Interviewer: The target is a polyhydroxyalkanoic acid system family protein from uncultured Desulfobacter sp.

Target sequence: MADIDINKSHNLKISEARTRLEKMAGDLQARYGIKSAWTGNTATLSGTGLKKGRVELSDTAINVQITLGFLAKAMKGKVQEQVNMALDHALS

Starting nanobody: QVQLVESGGGLVQAGGSLRLSCAASGFTFDDIVMGWYRQAPGKEREFVAAIAWSSGTTYYADSVKGRFTISRDNAKNTVYLQMNSLKPEDTAVYYCAVILFLGAFGLREKYYWGQGTQVTVSS

Modelled complex:
């Protein structure tokens, strides 16, 4: 069971949504060291404090599932808030 | 200046109890976890118990579940570890820790350590 499971609708072409998410992922890597590895429209996320992370992009939505490291679970609320804000910014 | 002051260690017979205290100062108490680690001679420091400061959520190593209880007193910026049913393998230096979660996502961990307090459990 993931600690965080966010689903956001989008009305972009999937290619444009993918481009925006890759740009966001590059910014997050540069600033915070969060890595992403894309295969098609799915990405895996890794970094300090993350046990597991997955992004799934479809024609209509983005789903983000994150499992946090043991003590990092204390930051679940902050992580969820920041992921929501980053997605909202990227899709606007 | 971040400061951690542990107390409550000592010598106790197997089956006995001890209560450790750790008073913290120099912190802004938002996104932190306070807790205890221990290190026996010749071993690596290992996690014992922690409490998330804001939510009160507790975390325990499997080896101490059911025997140890962590609690906090927000007014005194103090965390407590009640250690019951002590065993010789609990013998170690116990270190108080404060863990800050930094960065926009709160996932960059920074540890601050106390000086340690010796717990010795005789058979």
């Amino acid at each position: 069971m993931a600690d965080i499971d966010i689903n956001k609708s989008h009305n972009l072409k999937i290619s444009e949504a993918r481009t925006r998410l890759e740009k966001m992922a590059g910014d997050l890597q540069a600033r915070y060291g969060i890595k992403s590895a894309w295969t098609g429209n799915t990405a895996t996320l890794s970094g300090t404090g993350l046990k597991k992370g997955r992004v799934e992009l479809s024609d209509t939505a983005i789903n983000v599932q994150i499992t946090l490291g043991f003590l990092a679970k204390a930051m679940k609320g902050k992580v969820q808030e920041q992921v929501n804000m980053a997605l909202d910014h990227a899709l606007s | 200046q971040v400061q951690l002051v542990e107390s409550g260690g000592g010598l106790v017979q197997a089956g006995g109890s001890l209560r450790l205290s750790c008073a913290a100062s120099g912190f802004t108490f938002d996104d932190i976890v306070m807790g205890w680690y221990r290190q026996a001679p010749g071993k690596e420091r290992e996690f014992v118990a922690a409490i998330a400061w804001s939510s009160g959520t507790t975390y325990y190593a499997d080896s101490v579940k059911g025997r140890f209880t962590i609690s906090r007193d927000n007014a005194k910026n103090t965390v407590y570890l009640q250690m019951n049913s002590l065993k010789p393998e609990d013998t170690a230096v116990y270190y108080c820790a404060v863990i800050l979660f930094l960065g926009a996502f709160g996932l960059r961990e920074k540890y601050y350590w106390g000086q340690g307090t010796q717990v010795t459990v005789s058979s």

All structures and binding effects here are computed predictions, not experimental measurements.

Numbering sequentially along each chain, round one is D31L with E109A. The binder's Asp31, in CDR1, rests against target Met75 and forms a salt bridge with Lys78, while Glu109 in CDR3 grazes target Ala72. How does binding compare with the start?

Designer: It is predicted to be far worse, with no reliable pose. Leucine cannot keep the salt bridge, which may contribute, but the mutations come together.

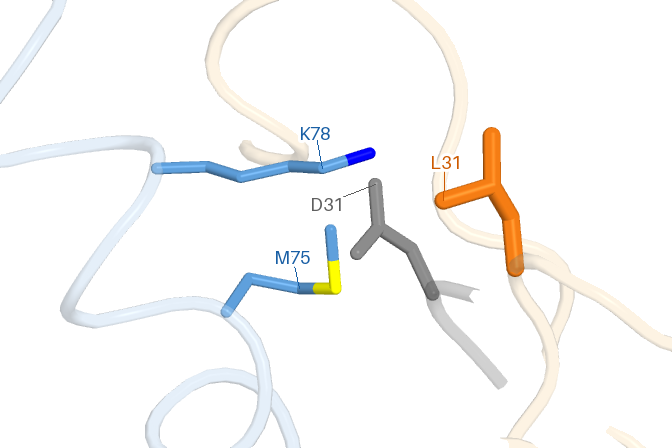
D31L beside target Met75 and Lys78, with the old side chain gray, the new one orange and target residues blue. In every panel, a dashed line is a polar contact in that particular model; only those that persist from model to model count as bonds in the text.

Interviewer: D31T changes the same aspartate, and G106T replaces a CDR3 glycine that brushes target Met75 and Lys78. Should this pair be avoided?

Designer: Yes, predicted binding drops sharply, and the placement is uncertain. Either the missing charge or a stiffer loop could be responsible.

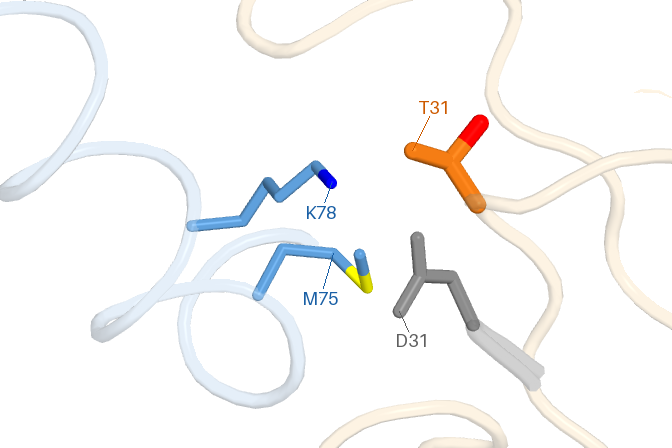
D31T with target Met75 and Lys78.

Interviewer: At those same positions, D31N with G106S: gain, loss, or wash?

Designer: A large predicted loss, again without a dependable pose. Asparagine keeps aspartate's shape but not its charge, so charge may matter, though the glycine is lost too.

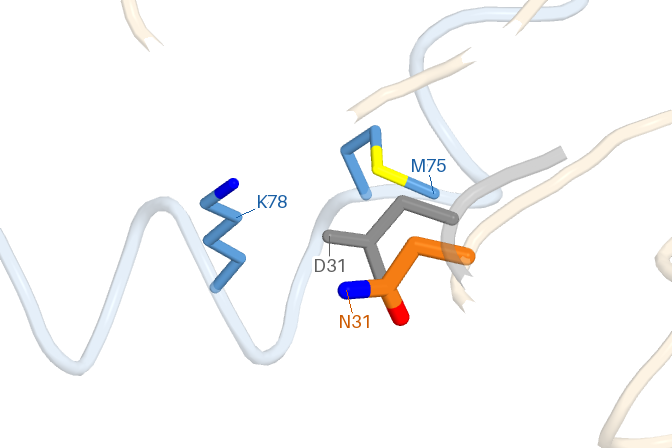
D31N laid onto the earlier design's pose, with target Met75 and Lys78.

Interviewer: Phe101 in CDR3 sits against target Leu71, Ala72 and Met75. How does binding shift, if at all, with F101Y?

Designer: The prediction shifts downward, and the new contacts are unclear. The added hydroxyl probably suits that nonpolar patch poorly.

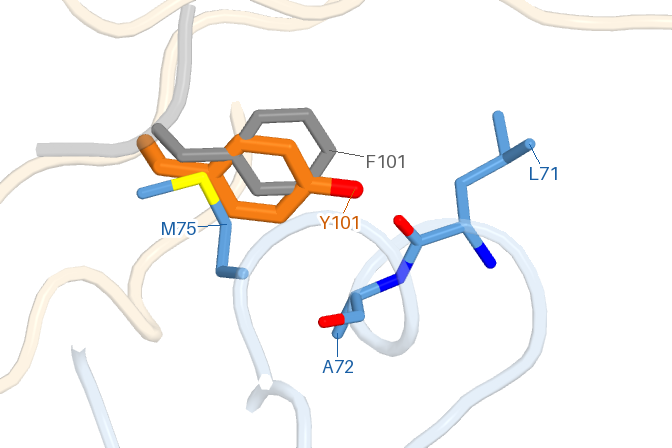
F101Y with target Leu71, Ala72 and Met75.

Interviewer: G106L and L107P replace that glycine and the neighboring leucine, which contacts target Gly49, Leu50 and Val79. Stronger binder, weaker binder, or no change?

Designer: Much weaker in the model, with no settled pose. Removing glycine and adding proline both restrict the backbone and could distort CDR3.

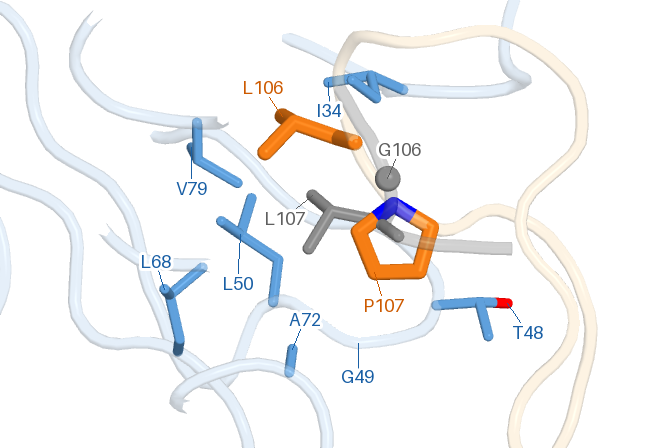
G106L and L107P with target residues including Gly49, Leu50 and Val79.

Interviewer: Ala52 in CDR2 just reaches target Ala74. Following A52Y, how does the binder compare with the working design?

Designer: It is expected to bind far worse and cannot be placed reliably. There may be no room for a ring here.

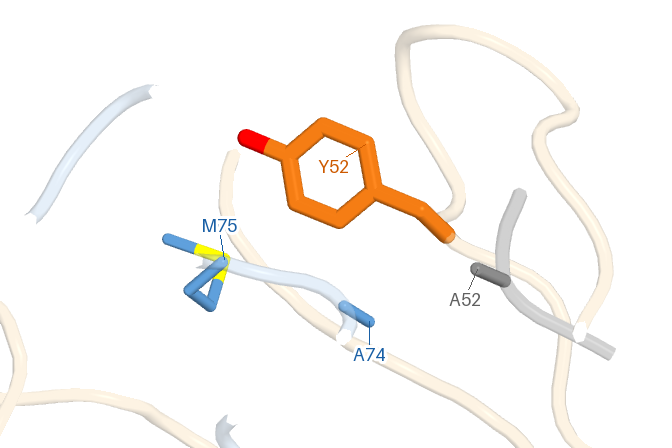
A52Y with target Ala74 and Met75.

Interviewer: D31E alone changes the aspartate facing target Met75 and Lys78. Should it be avoided?

Designer: Not necessarily; it's predicted to be about neutral. Glutamate keeps both the packing and the salt bridge, suggesting that either acid serves. The starting nanobody remains the working design.

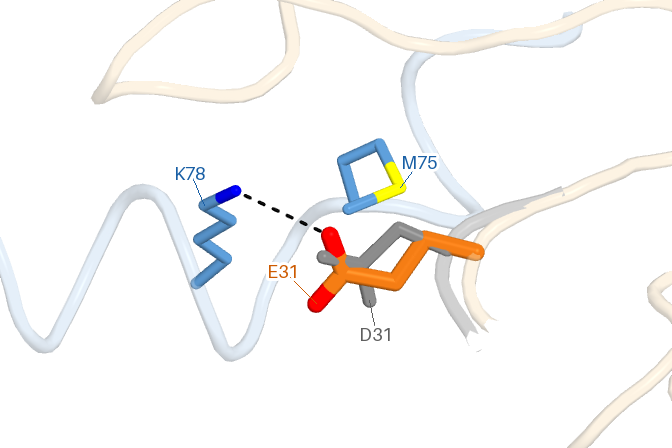
D31E with target Met75 and Lys78.

Interviewer: Tyr59 in CDR2 lies against target Phe70 and Leu71. Is Y59F a gain, loss, or wash?

Designer: A predicted gain, and it joins the working design. Phe59 keeps both contacts and adds target Ala74. Without its hydroxyl, the ring may settle more easily on this hydrophobic stretch of helix.

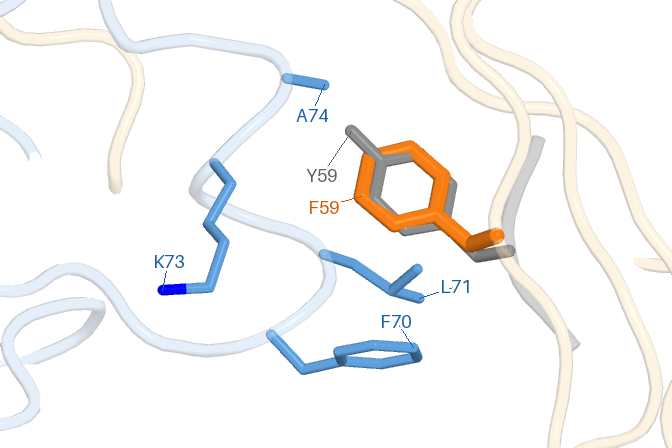
Y59F with target Phe70, Leu71, Lys73 and Ala74.

Interviewer: In CDR3, Ala104 touches target Tyr32, while Arg108 has no steady partner. Would you sort A104H with R108I as stronger, weaker, or unchanged?

Designer: Stronger by prediction, so both are carried forward. His104 packs against and hydrogen-bonds to target Tyr32 and Gln82, though the binder's Phe105 loses contact with target Val79 and Val83. Ile108 makes no lasting contact. Histidine's polar ring plausibly suits its partners, but neither mutation can be credited alone.

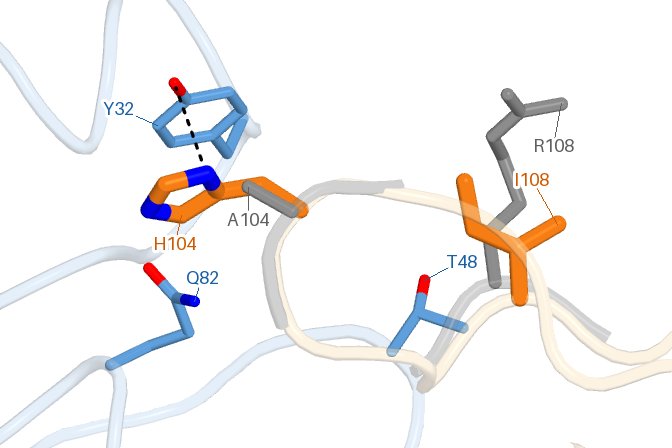
A104H and R108I with target Tyr32, Thr48 and Gln82.

Interviewer: Phe59 covers target Phe70, Leu71 and Ala74, and Phe101 covers target Leu71, Ala72 and Met75. How does F59W with F101N compare with the working design?

Designer: Modelled binding is far worse, with no trustworthy pose. Tryptophan may be too bulky, asparagine too small and polar, or both.

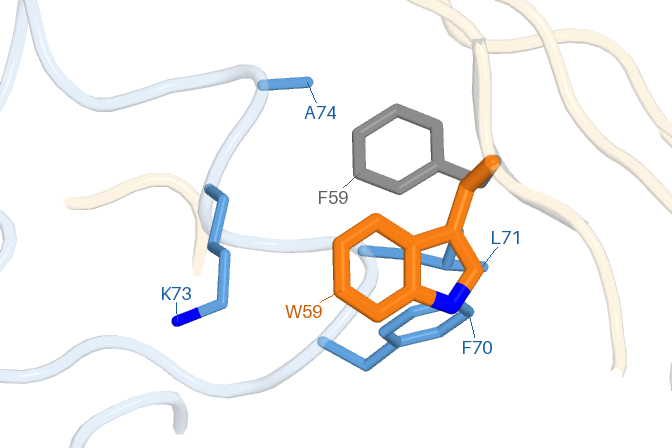
F59W laid onto the earlier design's pose, with target Phe70, Leu71, Lys73 and Ala74.

Interviewer: Val33 in CDR1 skims target Ala74. Should V33L be avoided?

Designer: Yes, computed binding falls steeply. Leu33 packs against target Leu71 and Ala74, so it makes more contact, which doesn't explain the loss.

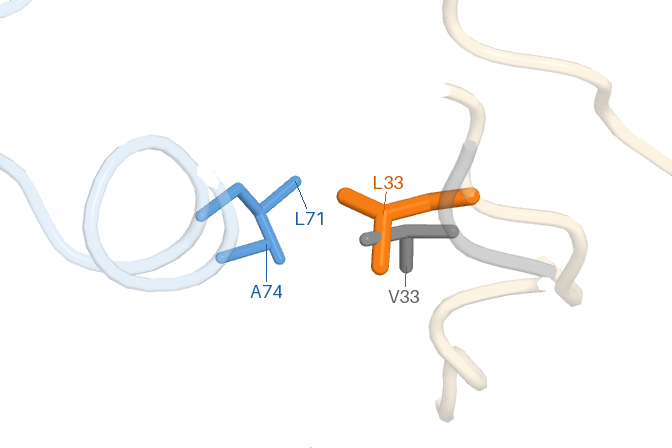
V33L with target Leu71 and Ala74.

Interviewer: In CDR3, Ile99 lightly touches target Leu71, and Gly103 grazes target Lys78. I99S with G103E: gain, loss, or wash?

Designer: A heavy predicted loss, leaving the pose in doubt. An acid near lysine might seem attractive, but the loop may need glycine's flexibility or isoleucine's hydrophobic support.

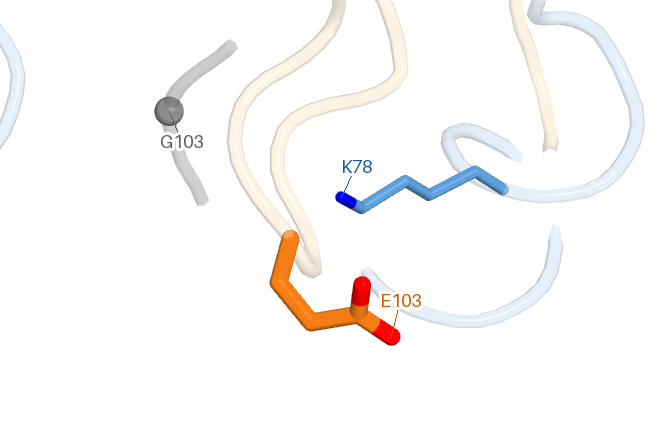
G103E laid onto the earlier design's pose, with target Lys78.

Interviewer: Met34 in CDR1 has no consistent target contact. Does binding shift with M34R?

Designer: It shifts downward in the prediction. Arg34 has no steady contact either, so the interface offers no explanation. This position usually points into the nanobody's core, where a charge could disturb the fold.

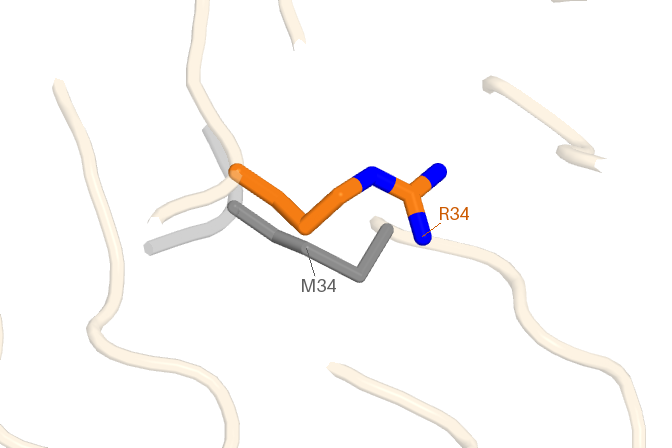
M34R, with no target residue close enough to draw.

Interviewer: F101V replaces the ring on target Leu71, Ala72 and Met75. Stronger, weaker, or no change?

Designer: Much weaker, as modelled, with no clear placement. Valine is hydrophobic but probably too short to cover the patch.

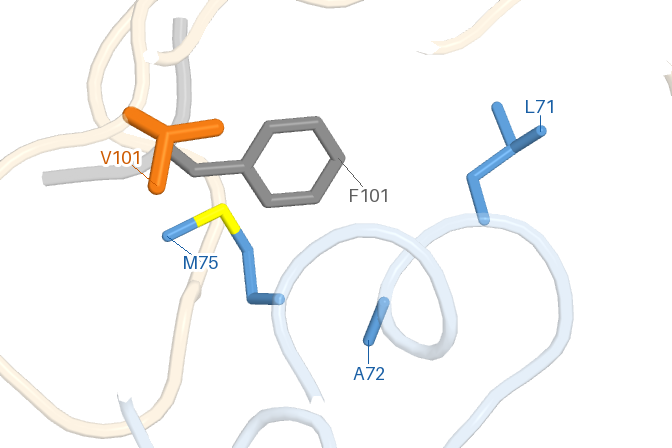
F101V laid onto the earlier design's pose, with target Leu71, Ala72 and Met75.

Interviewer: And following F101L, at that same patch, how does the binder compare?

Designer: Predicted binding is far worse than the working design's, and the pose is uncertain. Leucine reaches further than valine, so the flat ring itself may matter.

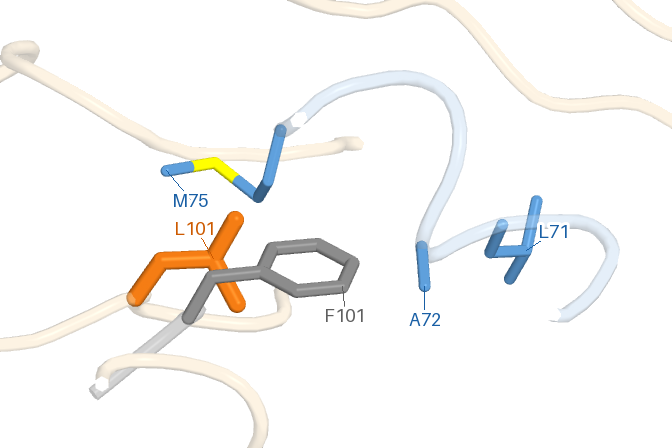
F101L laid onto the earlier design's pose, with target Leu71, Ala72 and Met75.

Interviewer: The binder's Glu109 now brushes target Leu71 and Ala72. Should E109Q be avoided?

Designer: No, it boosts predicted binding and enters the working design. Gln109 keeps those faint contacts, while the binder's Phe59 gains one with target Lys73. A neutral amide may be easier than a charge to hold beside a nonpolar surface.

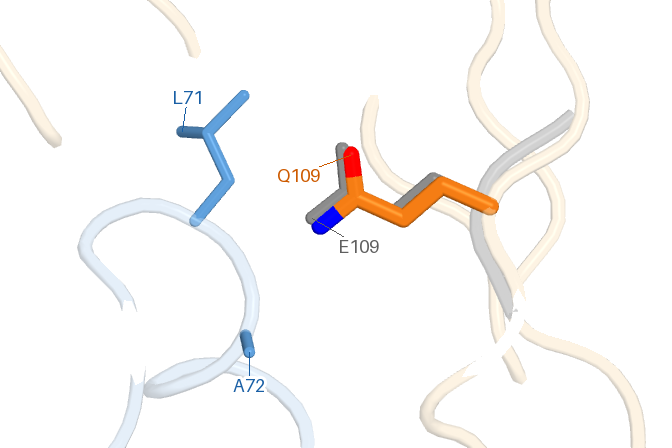
E109Q with target Leu71 and Ala72.

Interviewer: F101M alters the residue on target Leu71, Ala72 and Met75. H104F replaces the histidine that contacts target Tyr32 and Gln82, now hydrogen-bonding only to the latter. Together, gain, loss, or wash?

Designer: A large computed loss, with no convincing pose. Methionine lacks the ring, and phenylalanine cannot make histidine's hydrogen bond; either could account for it.

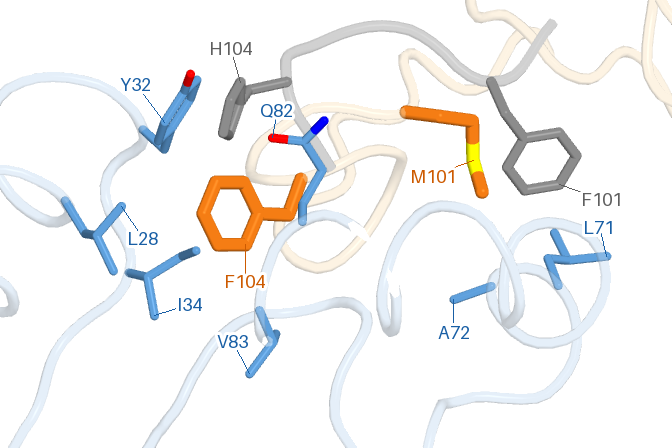
F101M and H104F with target residues including Tyr32, Leu71, Ala72 and Gln82.

Interviewer: Phe105 in CDR3 nestles among target Leu28, Tyr32, Ile34 and Gln82. How does binding shift, if at all, with F105I?

Designer: Far downward, by prediction. Ile105 keeps only target Tyr32 and Gln82, and the binder's Leu107 loses target Gly49. The shorter, branched side chain apparently cannot reach the hydrophobic part of this site.

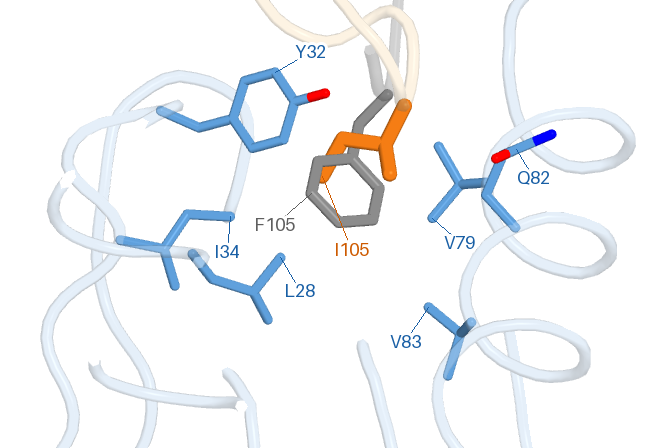
F105I with target residues including Leu28, Tyr32, Ile34 and Gln82.

Interviewer: Which design is best overall?

Designer: The one carrying Y59F, A104H, R108I and E109Q. It is predicted to bind far better than the start, with moderate confidence in its interface.

Final sequence: QVQLVESGGGLVQAGGSLRLSCAASGFTFDDIVMGWYRQAPGKEREFVAAIAWSSGTTFYADSVKGRFTISRDNAKNTVYLQMNSLKPEDTAVYYCAVILFLGHFGLIQKYYWGQGTQVTVSS

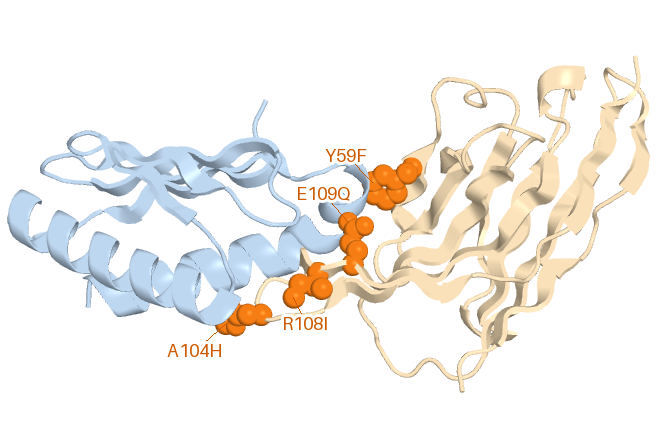
The final complex, with the target pale blue, the binder pale orange and side chains that differ from the start as orange spheres.

Interviewer: What does this target want from a binder?

Designer: The predictions favor nonpolar rings along the target helix from Phe70 to Met75, supplied by the binder's framework Phe47, Phe59 and Phe101. Phenylalanine beats tyrosine at 59, and beats tyrosine, valine and leucine at 101. A second hydrophobic area takes the binder's Phe105 against target Leu28, Tyr32 and Ile34, and its Leu107 against target Gly49, Leu50 and Val79.

For polar contacts, they favor an acid at binder position 31 facing target Lys78, and glutamine over glutamate at 109. The binder's His104 hydrogen-bonds to target Gln82, though its predicted benefit is seen only together with Ile108.

They argue against enlarging the binder's Val33 or Ala52, putting arginine at 34, or removing the rings at 101 and 105. Its Gly103 and Gly106 are probably best kept too, although each is only ever changed alongside another residue.